A surface made largely of loops and helix ends poses a mixed chemical problem: a binder has to cover scattered leucines, prolines and alanines while satisfying exposed backbone groups and a few charges. Here that surface belongs to the ribonuclease P protein component from Muribaculaceae, possibly just one domain of it, and the binder is a nanobody. Every structure and binding effect described comes from calculation, not measurement.

Target sequence: MLGLRLYKIEKLRSEIAIGQLFDRSNPAALSVMAYPLRAVWTVNKARSSASCPQFLIAVPKKKLRHAVERVYMRRRIREAYRLNRHLIPRDLPLDIAFVYVASDLQTYATVEKSVVRILSRISQALAASAGQGESANS

Starting nanobody: QVQLVESGGGLVQAGGSLRLSCAASGSTSSISLMGWYRQAPGKQRDFLAVIYRNGNAIYADSVKGRFTISRDNAKNTAYLQMNSLKVEDTAVYYCAAYVLRYPPRSYWGQGTQVTVSS

A model of the two together, with the target as the first chain:
Amino acid sequence: MLGLRLYKIEKLRSEIAIGQLFDRSNPAALSVMAYPLRAVWTVNKARSSASCPQFLIAVPKKKLRHAVERVYMRRRIREAYRLNRHLIPRDLPLDIAFVYVASDLQTYATVEKSVVRILSRISQALAASAGQGESANS
Amino acid sequence: QVQLVESGGGLVQAGGSLRLSCAASGSTSSISLMGWYRQAPGKQRDFLAVIYRNGNAIYADSVKGRFTISRDNAKNTAYLQMNSLKVEDTAVYYCAAYVLRYPPRSYWGQGTQVTVSS
């Protein structure tokens, strides 16, 4: 049963996993753009025993120069994820990095729409387009 | 709306092989992914493999090369072929089915015991 509280196990901390997400040569790392966010995500085959999604949030200094602004936007992105994380499978080992790409503060409503779109696109990619699927077994 | 029943578990000697089956019933045309997991006593449930409707599969690194997932879409059944079994593979094995439409849902079987003896 998934509650509304974010658990520490949901935080992406592995330096190896983060490096693989942002490695431009890694074909398993997939990108989704939904301004004011971009996400990079993958299925992490190395962490079977922590098989829930894990996430991180990056708000670069080059986008928001004041630390209070970065903390503010990070909290809004985290809250939007917390409330909408049901939009992806909770038992797959997904790694997701949210990267803030706007140069100004954004409203919570705008951030939430972006997070919802990103998570929905991840689930759609996992589903492989409806009606296209023929497997080797059919 | 989707029911899953695992079968094929049992006792096997180390080095042996076993094939698990997971039969889905109900609203099976909506299933996108099927997968296998396991849980040893006192451990968290581990991801093993998932298979897309088109037959592509993703394996946990820990079982790649020893385990093969497959699915028969006509029978709405997923299989897990387990080779070169080790005592460490002893666990309850669970089947999962994912309906990844809006919003996504997952369905789980009751589990089947696999015991690998030395």

Residues are numbered sequentially along each chain, not by an antibody scheme. At the start, the binder's CDR3 lies against target L87, I88, P89 and L92, while all three CDRs reach the helix end at target L126 and A127. The framework meets target D91 and the loop around K45 and S48. Each variant is built on the best design so far and compared with it.

The first variant changes G to S at position 55 in CDR2, and predicted affinity decreases. The glycine only grazes target S135 and A136, and the serine finds no lasting partner. So little contact is at stake that the cost may lie in the loop itself, since glycine allows backbone angles that other residues resist.

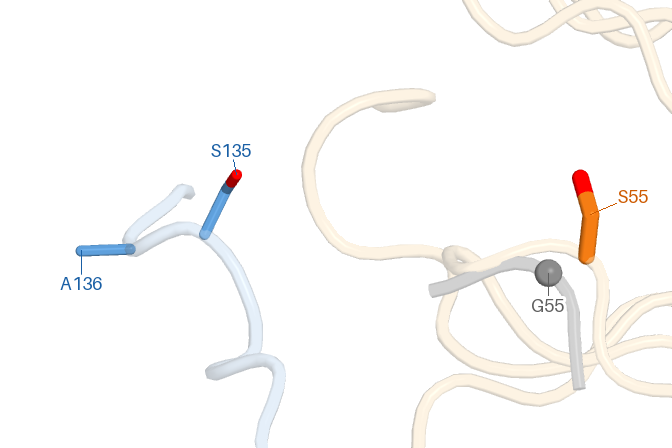
G to S at binder position 55, near target S135 and A136, with the old side chain gray, the new one orange and target residues blue. In every panel, a dashed line is a polar contact in that particular model; only those that persist from model to model count as bonds in the text.

With G to T at position 55, the predicted effect is strongly negative. The faint contact with target S135 and A136 gives way to a complex that the model cannot place reliably. Threonine branches close to the backbone and is more restrictive than serine, which fits the idea that this turn needs glycine's freedom.

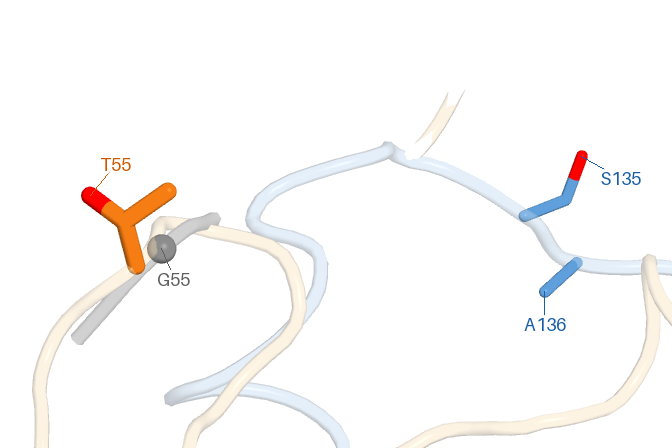
G to T at binder position 55, with target S135 and A136.

Changing Y to E at position 98 in CDR3 makes the nanobody much less likely to bind, by the model. The tyrosine rests against target P89 and L92, whereas the glutamate variant has no dependable binding arrangement. A carboxylate probably suits this nonpolar patch poorly, especially with the target's acidic D91 next door.

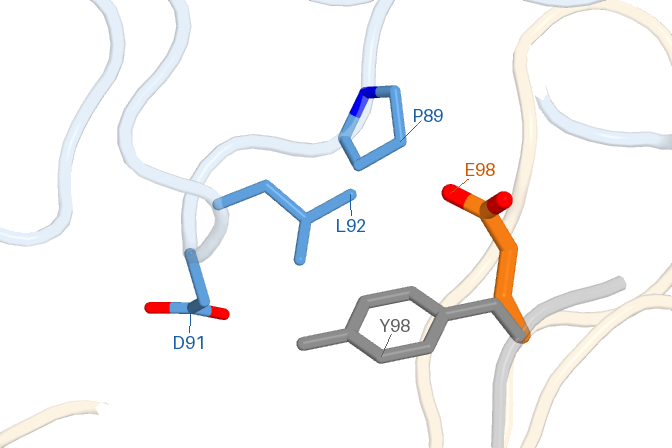
Y to E at binder position 98, overlaid on the earlier design's pose, with target P89, D91 and L92.

S to D at position 106, also in CDR3, is heavily disfavored by the calculation. The serine just brushes target D91, and with aspartate the model settles on no convincing complex. Repulsion between neighboring carboxylates is a plausible cause, so even a marginal contact may limit which charges a position accepts.

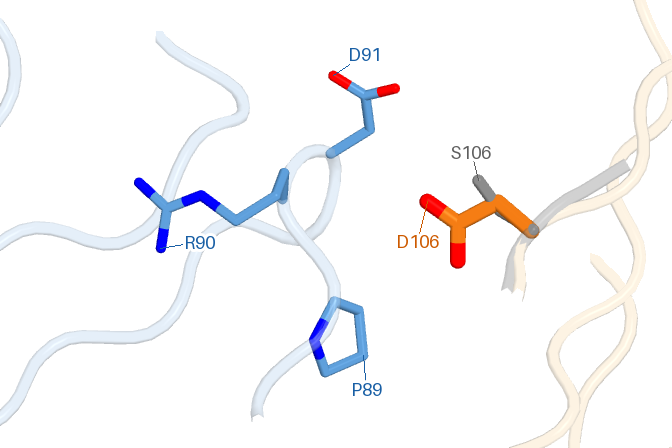
S to D at binder position 106, with target P89, R90 and D91.

When N changes to H at position 54 in CDR2, predicted affinity decreases sharply. The asparagine has no persistent contact with the target, yet the histidine variant cannot be positioned with any certainty. The contacts do not explain this result.

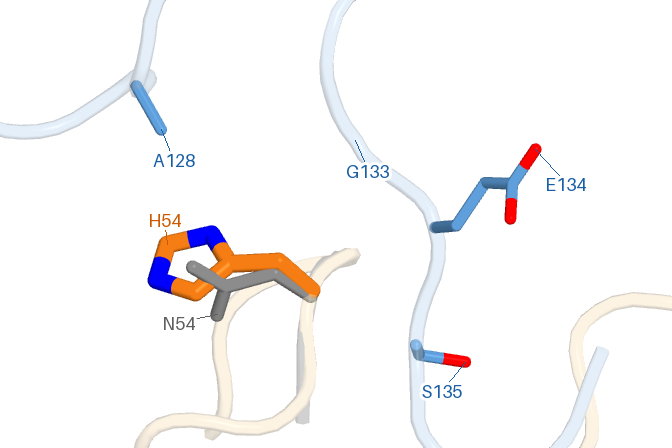
N to H at binder position 54, superposed on the earlier design's pose, with target A128, G133, E134 and S135.

Y to H at position 98 leaves the modelled interaction about as strong as before. Histidine only skims target D91 and L92, where tyrosine lay firmly against P89 and L92. Elsewhere, binder Q44 gains a hydrogen bond to the backbone of target A50, and binder D61 and Y102 pick up target A46 and S120, respectively. Binder S32, F47 and Y52 lose their side-by-side contacts with target A127, S48 and L126, in that order. These shifts may cancel, and a mostly neutral ring seems acceptable where an acid is not.

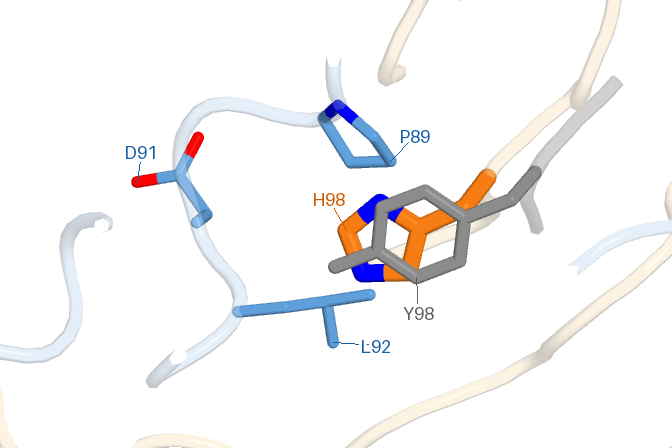
Y to H at binder position 98, with target P89, D91 and L92.

For Y to F at position 52 in CDR2, the predicted effect is positive. The ring stays against target L126 and now also meets S129 and Q132, while binder D46 turns its contact with target S49 into a hydrogen bond. Removing the hydroxyl may let the ring settle closer to the segment beyond the helix. This variant becomes the best design so far, and F52 is carried forward.

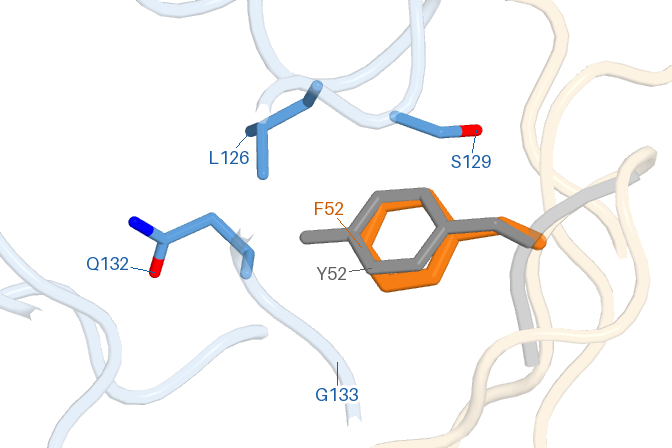
Y to F at binder position 52, with target L126, S129, Q132 and G133.

The modelled interaction gets weaker with I to V at position 58 in CDR2. Isoleucine spans target V43, K45 and Q132, but valine, one carbon smaller, reaches only K45. The shorter side chain apparently cannot bridge the target's strand and its C-terminal tail.

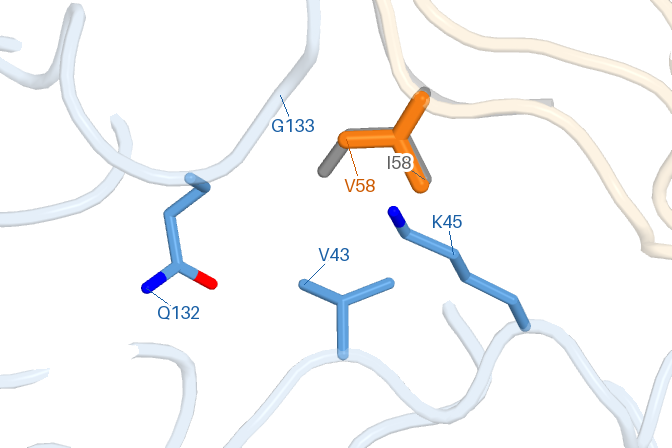
I to V at binder position 58, with target V43, K45, Q132 and G133.

Changing P to V at position 104 in CDR3 increases predicted affinity. Valine keeps proline's contacts with target L87 and I88 and adds P89, although binder N56 loses touch with target E134. A branched hydrocarbon probably covers this nonpolar stretch more fully, and the change also frees a backbone NH that proline lacks. V104 joins F52 in the best design so far.

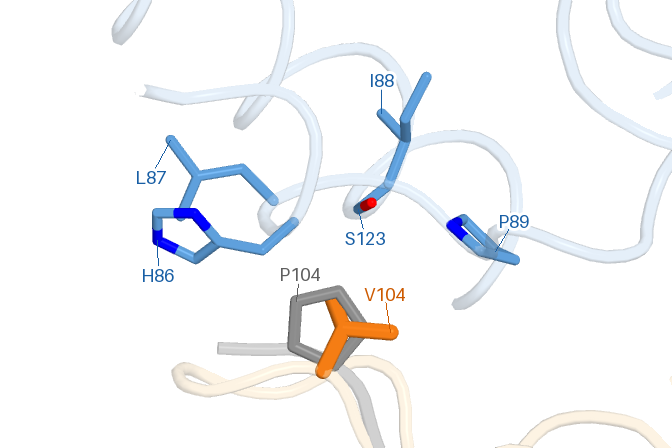
P to V at binder position 104, with target H86, L87, I88, P89 and S123.

The calculation disfavors I to M at position 58. Isoleucine here touches target V43, K45 and G133, and methionine holds the first two but lets go of G133. As with valine, contact with the tail disappears, which suggests that isoleucine's shape matters as well as its hydrophobicity.

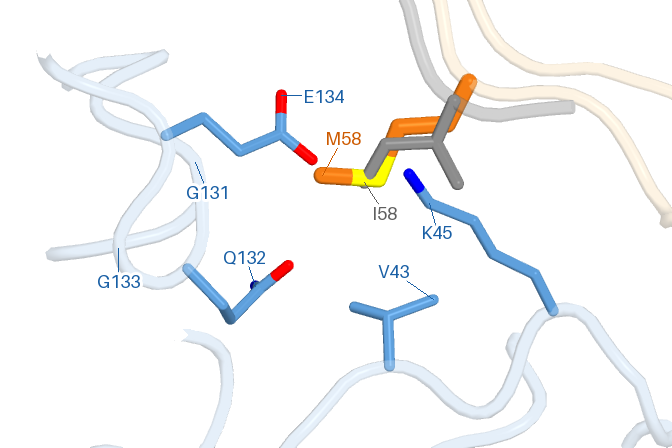
I to M at binder position 58, with target V43, K45, G131, Q132, G133 and E134.

N to L at position 54 has an essentially neutral predicted effect. A glancing contact with target S129 is traded for an equally light one with A128, and binder F52 regains target Q132. The position appears peripheral in this design, and N54 stays. Since leucine is tolerated, bulk alone seems unlikely to explain the earlier histidine result, although the surrounding design differs.

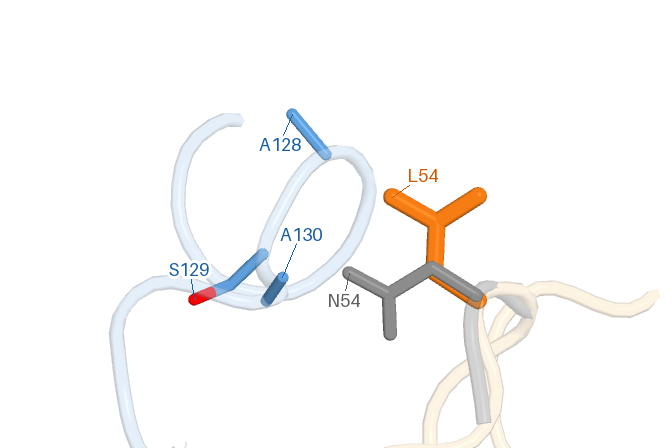
N to L at binder position 54, with target A128, S129 and A130.

With F changed to N at position 52, the nanobody is more likely to bind, by the model. The ring's contacts with target L126 and S129 are replaced by hydrogen bonds to the backbone of A127 and A128, with the asparagine also nestled against A127. Binder L33 takes up target L126 and binder I58 reaches A130 and G131, while binder S32 slips away from A127.

Backbone groups at a helix end often lack partners, and a small amide is well suited to supply them. Tyrosine is polar too, but its hydroxyl probably sits too far out for this job. N52 is carried forward with V104.

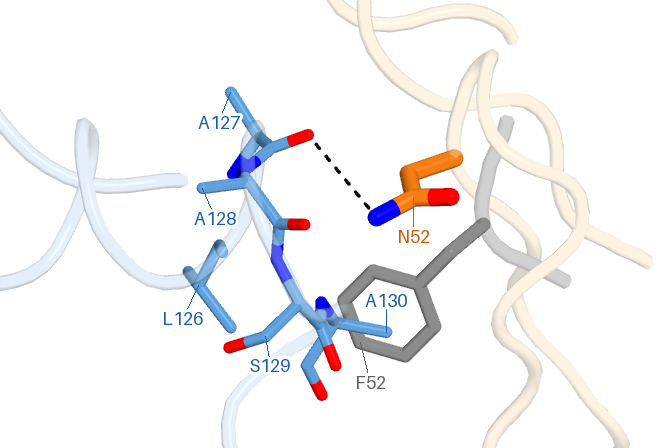
F to N at binder position 52, with target L126, A127, A128, S129 and A130.

Y to E at position 98, made on this updated design, has a large negative predicted effect. Tyrosine now leans only on target P89, but glutamate again leaves the complex without a trustworthy arrangement. The repeat supports the inference that negative charge is unwelcome beside target P89 and D91.

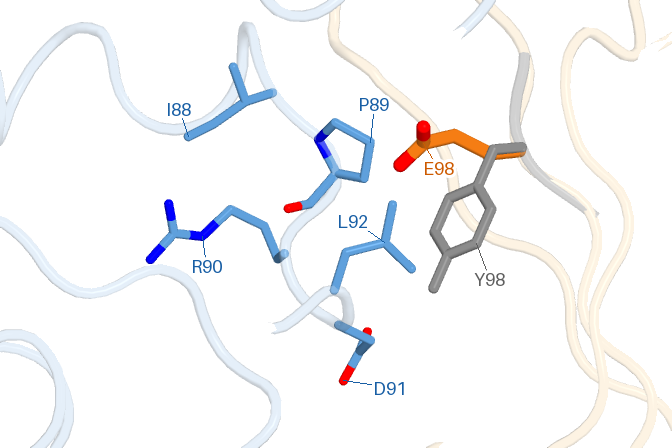
Y to E at binder position 98, placed on the earlier design's pose, with target I88, P89, R90, D91 and L92.

Predicted affinity holds roughly steady when N changes to S at position 56 in CDR2. Serine keeps the contact with target S129 but loses asparagine's hydrogen bond to the backbone of A128. That bond may be dispensable because binder N52 also engages A128. N56 is retained.

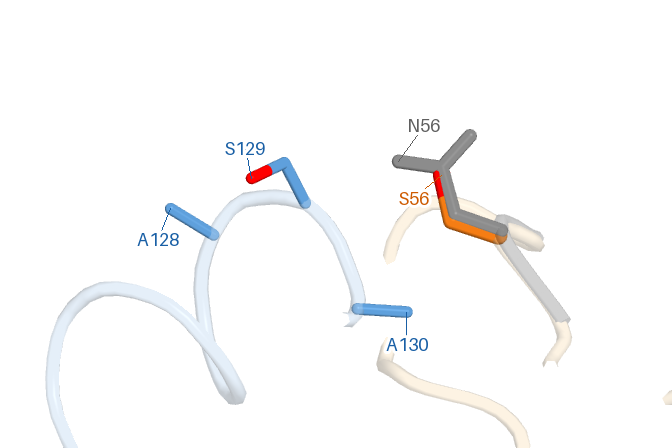
N to S at binder position 56, with target A128, S129 and A130.

The calculation is largely indifferent to P to S at position 103 in CDR3. Proline sits against target H86, serine makes no consistent contact, and binder Y102 loses target L87 as well. These contacts at the loop tip seem to contribute little, and the design keeps P103.

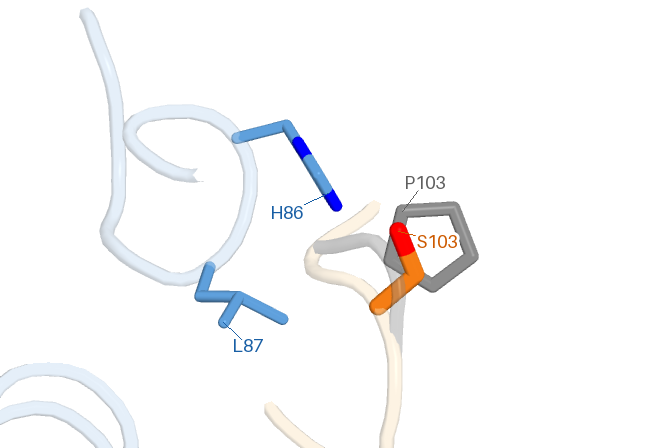
P to S at binder position 103, with target H86 and L87.

S to R at position 32 in CDR1 makes no clear difference to the modelled interaction. Arginine lies against target A127, which serine hardly reaches, but it forms no salt bridge. The added contact may be offset by the cost of restraining a long side chain, and the change is not kept.

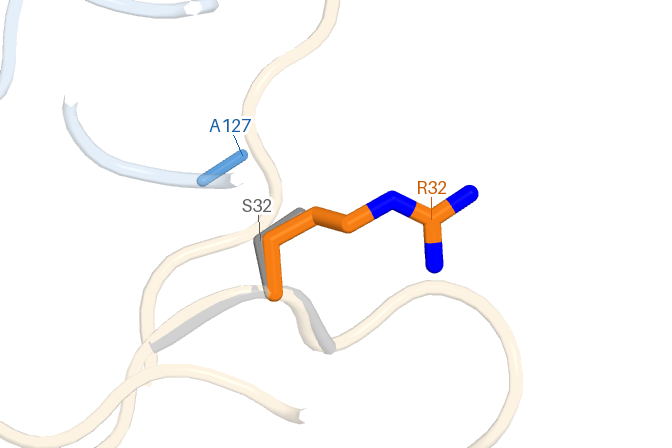
S to R at binder position 32, with target A127.

I to R at position 58 makes the modelled interaction far weaker. Isoleucine fits among target V43, K45, A130 and G131, whereas the arginine variant adopts a different binding orientation, with that residue against target I16 and A46. A long, positive side chain probably cannot occupy this compact space next to target K45.

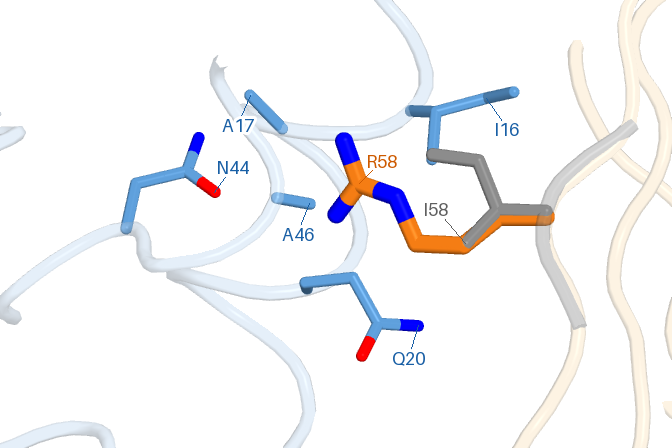
I to R at binder position 58, with the old binder overlaid on the new pose and target I16, A17, Q20, N44 and A46 drawn.

The best design overall carries Y to N at position 52, reached by way of F, and P to V at position 104. The calculation strongly favors it over the start and is confident of its interface.

Final nanobody: QVQLVESGGGLVQAGGSLRLSCAASGSTSSISLMGWYRQAPGKQRDFLAVINRNGNAIYADSVKGRFTISRDNAKNTAYLQMNSLKVEDTAVYYCAAYVLRYPVRSYWGQGTQVTVSS

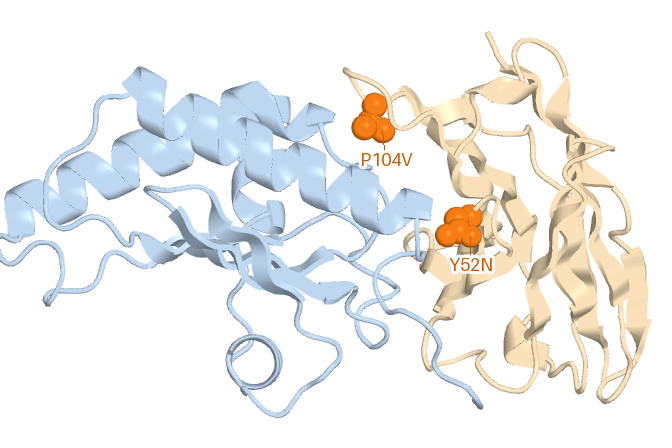
The final complex, with the target pale blue, the binder pale orange and the side chains that differ from the start as orange spheres.

For this target, the predictions favor pairing with exposed backbone while covering the nonpolar patches beside it. At the helix end, binder position 52 does best with asparagine, which bonds to target A127 and A128. Binder N54 and N56 also bond to A128 in the final model, and L33 covers target L126. Position 58 prefers isoleucine, linking target V43 and K45 to the tail. In CDR3, valine is favored over proline at 104, where it finally covers target L87 and I88 and pairs backbone to backbone with H86. Position 98 accepts tyrosine or histidine near target P89.

The framework contacts are not tested by any change, but they look worth preserving. Binder Y37, R45 and W108 surround target D91, with R45 forming a salt bridge, and binder F47 and D61 pair with the backbone of target S48 and K45. Binder positions 32, 56 and 103 tolerate the changes tried, without predicted gain. The predictions argue against acids at binder positions 98 and 106 near target D91, histidine at 54, serine or threonine in place of G55, and a smaller, unbranched or positively charged replacement for I58.